The target was a 5'-nucleotidase from Bacillota: MESSKVIVIFDVDGTINQTEVYAVKAYRKALEEVGKTGFSDKEFIERIGAPFEQDVRYFFGENQSEQVEIFKTLIQKYWIDGMKESAKTFEGIHQMLEELKEKGYKLAICSNASKWELDVILRKLEVNDYFDVIQGVTEKNNKKYSLEELLLREKPELAVMVGDRSYDKEAARYNQIPFVGCKYGYGKPEELSDCKYSVETALELSRIIDEIISARGGAD

The starting design was a 68-residue minibinder: SYPQELRDAFAAADLQSAEGRKQLIDRIRRIRNFFYYNGEVPAEEIQEGYDIMLEILLAVDKVRKEQQ

In silico complex, binder last:
Amino acid sequence: MESSKVIVIFDVDGTINQTEVYAVKAYRKALEEVGKTGFSDKEFIERIGAPFEQDVRYFFGENQSEQVEIFKTLIQKYWIDGMKESAKTFEGIHQMLEELKEKGYKLAICSNASKWELDVILRKLEVNDYFDVIQGVTEKNNKKYSLEELLLREKPELAVMVGDRSYDKEAARYNQIPFVGCKYGYGKPEELSDCKYSVETALELSRIIDEIISARGGAD
Amino acid sequence: SYPQELRDAFAAADLQSAEGRKQLIDRIRRIRNFFYYNGEVPAEEIQEGYDIMLEILLAVDKVRKEQQ
């Protein structure tokens, strides 16, 4: 298999970006401004990577009030502020990305963030130049369809999805591509317990990805 | 522009009726979603858009509370 026909697709939050360094403060500030208190840091960390509608349901239940809409606006504002101020990669991410680029693989992002947010975060992390393809959120607002759109456009011979949450795993399964679970991210242990491939550190990713590609691409 | 579309929606709204407030909230959600998913929006317009969204939502909340 020619390396240039292989695409490796990454989520951002909890996979590349150590989002909790600013996300906890953003959640707390936005919730307090709408009168919601008493949440632990752990509760906020567990929400990183979840669909935004599930976050709203978690904090407000089925409430549809203006407070919910105010929260939605505040959390986005504070998230972007924190991103610009404090965003950093997990340890080993830059080295891992360099190793994959040296092997000639095409690298892509598939994220629920907007294109604008992705431009900000990838530049702040100094990783923008590694990625050949950036797929942000679409109107369908579901990662499995965003991933499908990416694959239909890029038409790779092999693809691998890398993520830290069940949402990434489910997107990969829907699109019938291999998934590598990042246990160093924000998913609960049970979310990744049935993964054929998983890693405890970012530095393990290049080796595991090579194994997947070798097993699927080579008759030799 | 994204900020101008939000300002136009606010100016057109009937804040004194519950239906008018609901229609305004629905309209600004649609405007935000359109620019968020389909537009190339300058960073300063995104920042301004969040401020205008907050202004609108706080105004809606104030009128609702005054009518209780």

The binder met the target with its second and third helices. At one end of the site, binder arginines paired with target Glu66 and Glu69. Helix 3 ran along target Ile70, Leu74 and Lys77 to Trp116, while helix 2 reached the target loop spanning Val137 to Glu139.

All structures and outcomes here were computed, and none came from an experiment. Each mutant was made from, and compared with, the best design at that point, called the reference.

## Mutant 1: I46A

I46A was predicted to boost binding greatly and became the reference. This helix 3 position lay against target Trp116 both before and after the change. New contacts appeared elsewhere: binder Arg32 with target Lys72, Tyr36 with target Phe52, and Gln47 with target Ile80. The smaller side chain may have let both helices settle closer.

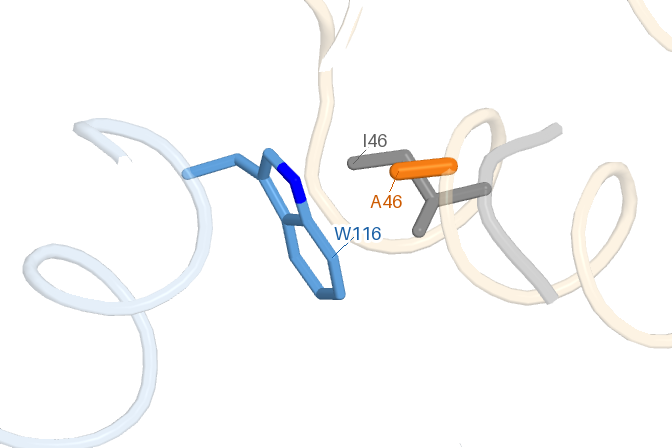
I46A beside target Trp116, with the old side chain in gray, the new one in orange and the target in blue. In every panel, a dashed line is a polar contact in that particular model; the text counts only contacts that most of the models share.

## Mutant 2: Y36L

With Y36L, the design was expected to be a much weaker binder. The helix 2 tyrosine had spanned target Phe52, Ser114 and Val137, whereas leucine reached only Ser114. Binder Arg32, Gln47 and Leu54 also lost packing. In this background, the ring's reach apparently helped seat the binder.

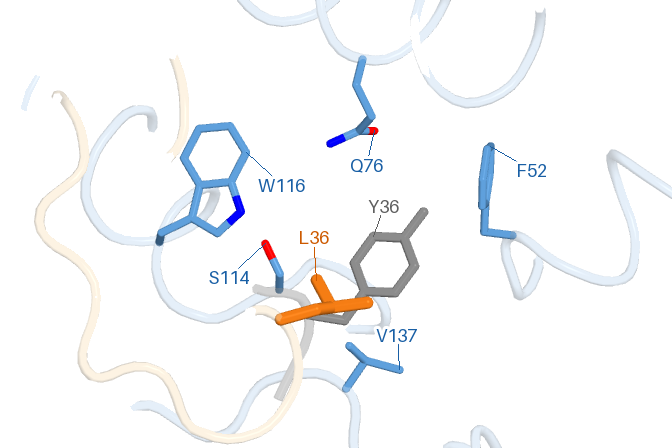
Y36L among target Phe52, Ser114 and Val137.

## Mutant 3: R32Y, F35S, A46S

Together, R32Y, F35S and A46S were predicted to be very harmful. On helix 2, Tyr32 traded the arginine's salt bridge with target Glu69 for a hydrogen bond to target Gln76, and position 35 lost its backbone hydrogen bond to target Trp116. Binder Ser46 still touched that tryptophan. The missing charge pair was a plausible cause, though the three changes were not separated.

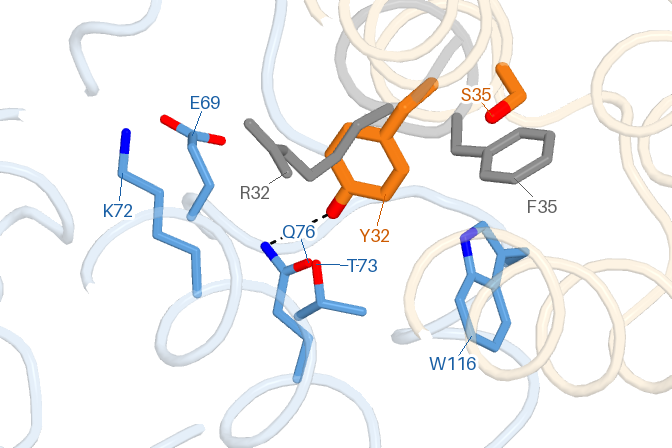
R32Y and F35S with target Glu69, Lys72, Gln76 and Trp116.

## Mutant 4: Q47D, Y50T, M53H

The helix 3 changes Q47D, Y50T and M53H were predicted to diminish binding sharply. Binder Asp47 formed a salt bridge with target Lys84 but gave up the glutamine's packing against target Ile80 and Trp116. Binder Thr50 hydrogen-bonded to target Gln76 and also lost Trp116, while His53 leaned on target Thr73. The new polar interactions probably could not repay the lost nonpolar contact.

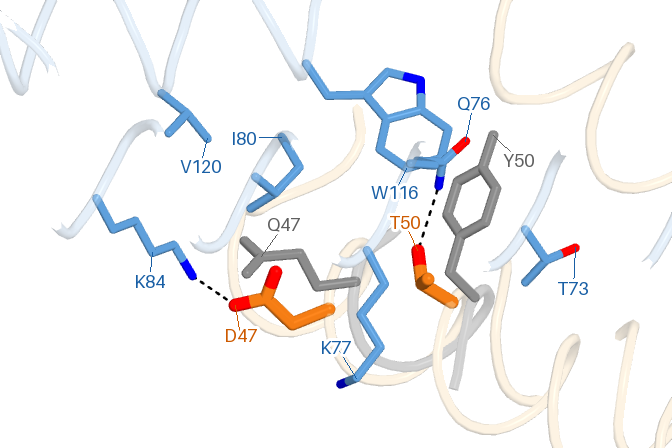
Y50T and Q47D near target Gln76, Ile80, Lys84 and Trp116.

## Mutant 5: L58F

A much weaker binder was expected from L58F. Leucine had only grazed target Ile70 from helix 3, and phenylalanine rested against it. However, binder Asp61 lost its own contact with Ile70, Arg64 its packing on target Glu66, and Gln47 its hydrogen bond to target Lys84. The ring may have shifted the whole helix to make room.

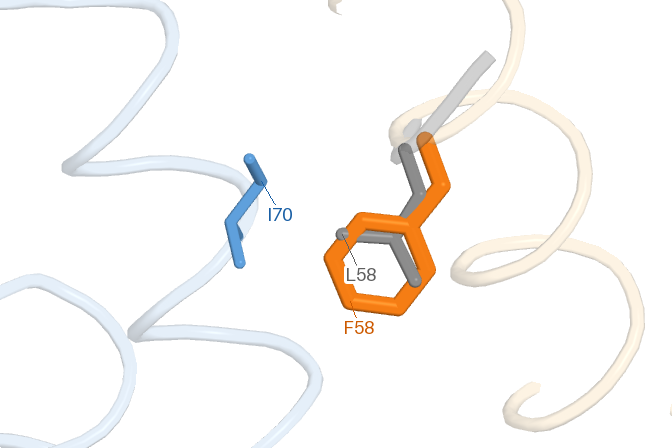
L58F next to target Ile70.

## Mutant 6: R32I

R32I was predicted to be very harmful. The binder's arginine had paired with target Glu69 and lain against target Lys72 despite their like charges, but isoleucine found no lasting partner. Binder Gln47 also slipped off target Trp116. This single change suggested that arginine's length and charge outweighed any repulsion from the lysine.

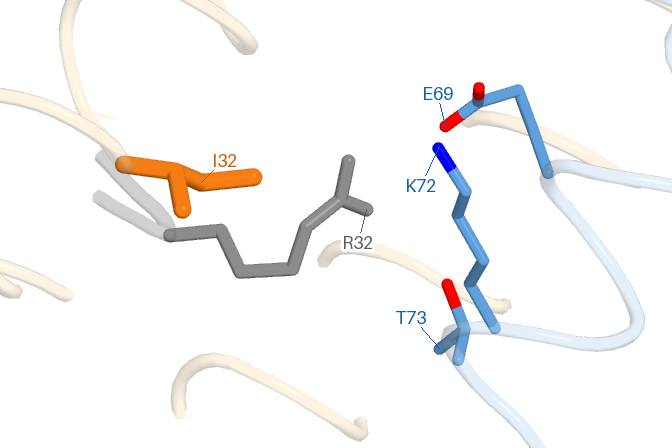
R32I facing target Glu69, Lys72 and Thr73.

## Mutant 7: L54W

L54W was predicted to diminish binding severely. The leucine, midway along helix 3, had nestled against target Leu74 and Lys77. The mutant could not be placed reliably on the target, so its contacts were unknown. Tryptophan was probably too large for the space.

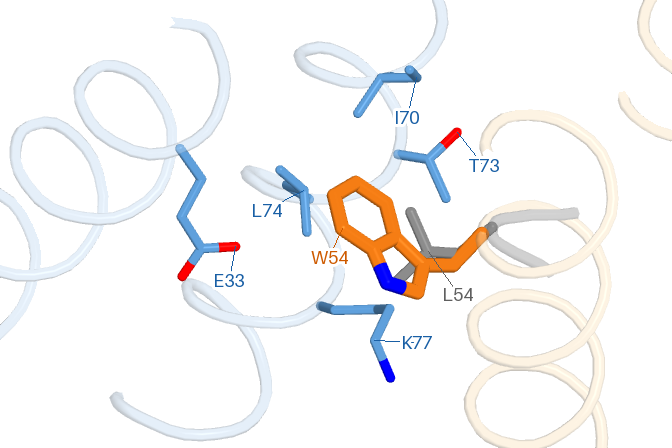
L54W, overlaid on the reference pose, with target Ile70, Thr73, Leu74 and Lys77.

## Mutant 8: Q47F

The Q47F mutant was expected to be a weaker binder. Phenylalanine kept the contacts with target Ile80 and Trp116, but could only lie against target Lys84, where glutamine had made a hydrogen bond. The position seemed to suit a side chain offering both packing and a polar tip.

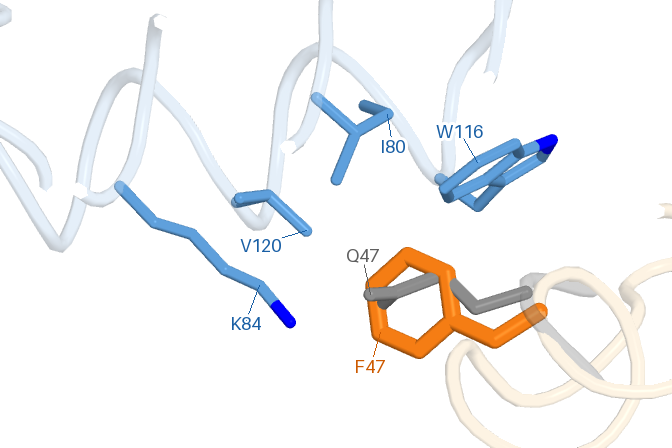
Q47F among target Ile80, Lys84 and Trp116.

## Mutant 9: R32K, Y37H, D61K

Combining R32K, Y37H and D61K was predicted to be harmful. Although still positive, binder Lys32 hydrogen-bonded to target Gln76 instead of pairing with Glu69. On helix 2, His37 retained target Val137 but lost Thr138 and Glu139. On helix 3, Lys61 removed a like-charge encounter with target Glu66 and packed against it without a salt bridge. Any relief there was apparently outweighed by the helix 2 losses.

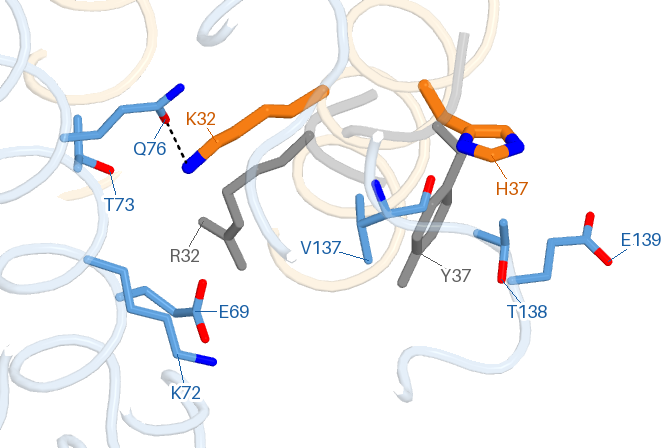
Y37H and R32K with target Glu69, Gln76, Val137, Thr138 and Glu139.

## Mutant 10: F35S, D51E, D61G

The design carrying F35S, D51E and D61G was expected to be a far weaker binder. Its Ser35 again lacked the backbone hydrogen bond to target Trp116, while Glu51 preserved the salt bridge with target Lys77. Binder Gly61 lost contact with target Ile70, and glycine also tends to destabilize helices. Positions 35 and 61 were thus the likelier causes.

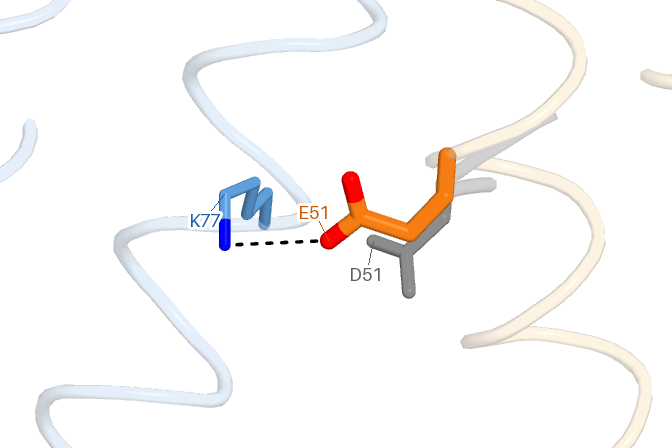
D51E opposite target Lys77.

## Mutant 11: N33R

N33R was predicted to be helpful and joined I46A in the reference. Asparagine had made no consistent contact from helix 2, whereas the longer, positive arginine formed a salt bridge with target Glu139. Binder Leu54 also gained contact with target Thr73. The benefit probably came from giving an unused position a partner on the target loop.

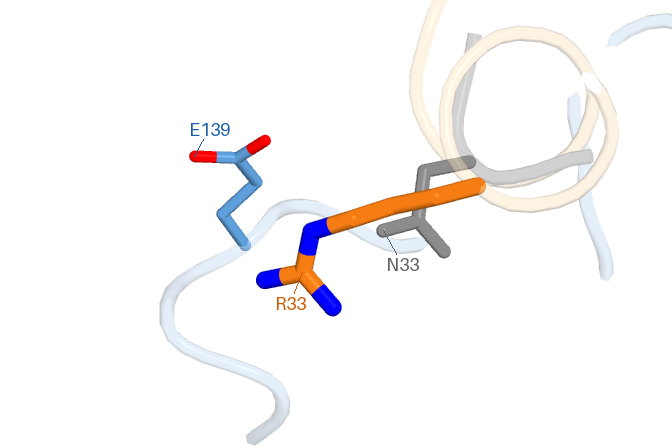
N33R and target Glu139.

## Mutant 12: F34E, Y36L, Y50I

As a set, F34E, Y36L and Y50I were predicted to boost binding, and all three were carried forward. Binder position 34 stayed off the target, and Leu36 kept only target Phe52. Binder Ile50 retained target Gln76 and Trp116 while exchanging Thr73 for Lys77. Binder Arg32 gained hydrogen bonds to target Gln76 and the Glu69 backbone, and Phe35 gained a backbone hydrogen bond to target Trp116.

Y36L alone had been predicted to be very harmful in an earlier reference, so either its effect depended on its surroundings or the other changes outweighed it.

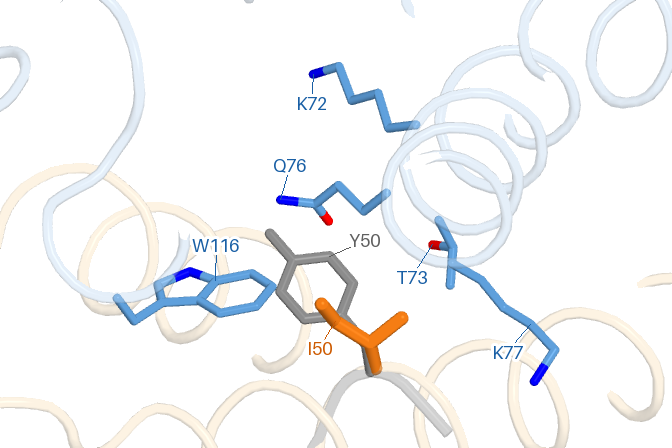
Y50I among target Thr73, Gln76, Lys77 and Trp116.

## Mutant 13: A43M, M53S, D61N

A43M, M53S and D61N, all on helix 3, were predicted to diminish binding greatly. Binder Ala43 had sat against target Trp116, but methionine only brushed it and Lys84. Position 53 remained marginal, and Asn61 kept target Ile70. Binder Arg32 lost its new hydrogen bonds and its packing on target Lys72. Extra bulk at position 43 may have displaced the binder.

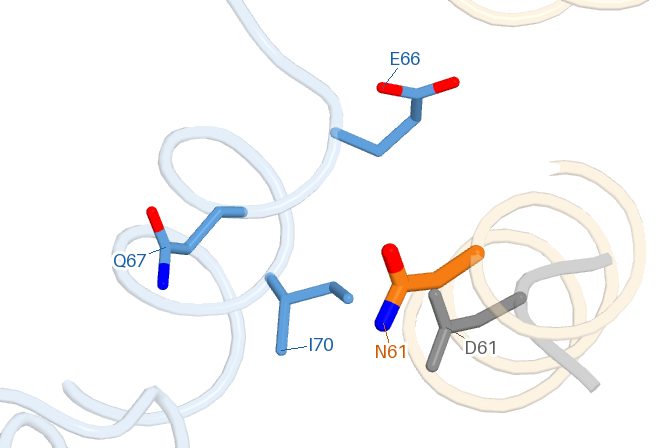
D61N near target Glu66, Gln67 and Ile70.

## Mutant 14: A43N

On its own, A43N was predicted to be very harmful. Alanine's methyl group had rested on target Trp116, and no dependable arrangement emerged for the mutant. As with methionine, the result suggested that there was little room beside the tryptophan, although asparagine's polarity and poor helix preference could also have mattered.

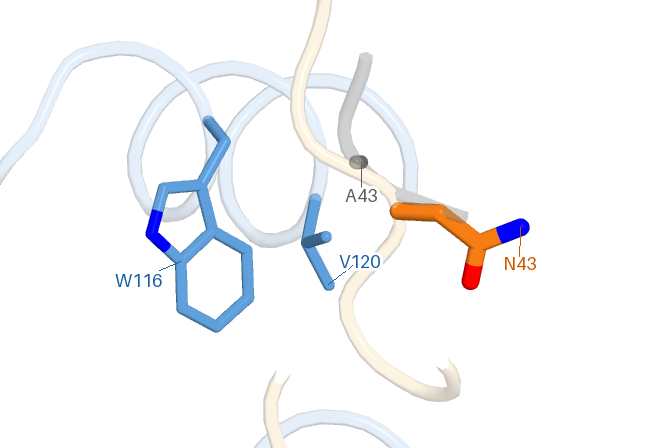
A43N, overlaid on the reference pose, with target Trp116 and Val120.

## Mutant 15: D61N

D61N alone was predicted to be harmless but brought no gain, so the reference stayed. Asparagine kept the contact with target Ile70 and removed the negative charge near target Glu66, implying that this repulsion had cost little. The result also pointed to A43M, M53S or the combination as the problem in mutant 13.

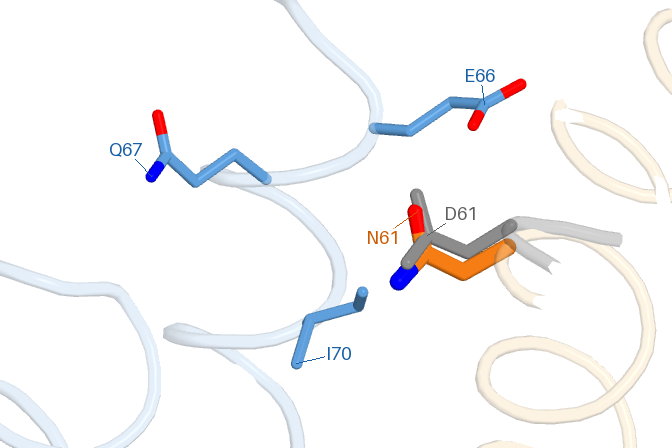
D61N alongside target Glu66, Gln67 and Ile70.

## Mutant 16: L54H

L54H was expected to give a much weaker binder. Histidine still touched target Thr73 and Leu74 but lost Lys77. Farther away, binder Arg33 lost its salt bridge with target Glu139, and Tyr37 parted from target Asn141. Like tryptophan, this rigid ring seemed a poor substitute for an aliphatic side chain.

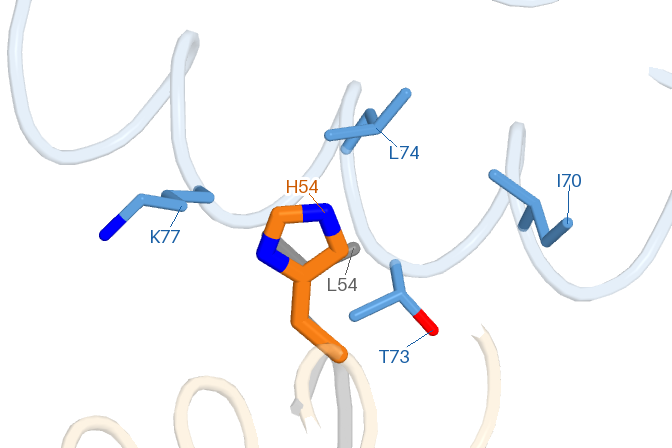
L54H among target Ile70, Thr73, Leu74 and Lys77.

## The resulting design

The best design carried N33R, F34E, Y36L, I46A and Y50I, and was expected to be a much stronger binder than the start: SYPQELRDAFAAADLQSAEGRKQLIDRIRRIRREFLYNGEVPAEEAQEGIDIMLEILLAVDKVRKEQQ

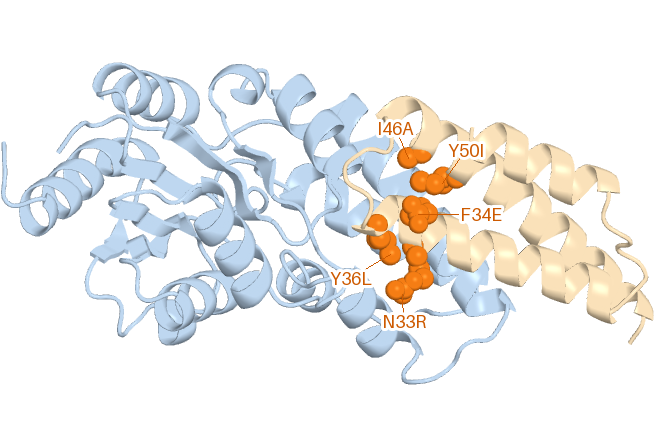
The final complex, with the target pale blue, the binder pale orange and side chains that differed from the start as orange spheres.

## What the predictions favored

Around target Trp116, the predictions favored small alanines at binder positions 43 and 46, with Gln47 providing both packing and a hydrogen bond to target Lys84. Further along helix 3, they favored aliphatic Leu54 against target Thr73, Leu74 and Lys77. Binder Asp51 and Arg64 supplied salt bridges to target Lys77 and Glu66, though neither was tested alone.

On helix 2, they favored arginine at 32 for target Glu69 and at 33 for target Glu139. Keeping binder Phe35 and Tyr37 also looked preferable, on the evidence of combined changes. Leu36 and Ile50 were supported only as a set with Glu34.

They disfavored larger side chains at binder positions 43 and 46, rings at 47, 54 and 58, and replacing Arg32. Neutralizing Asp61 made no appreciable difference, and a new local contact was generally a poor trade when established contacts were lost elsewhere.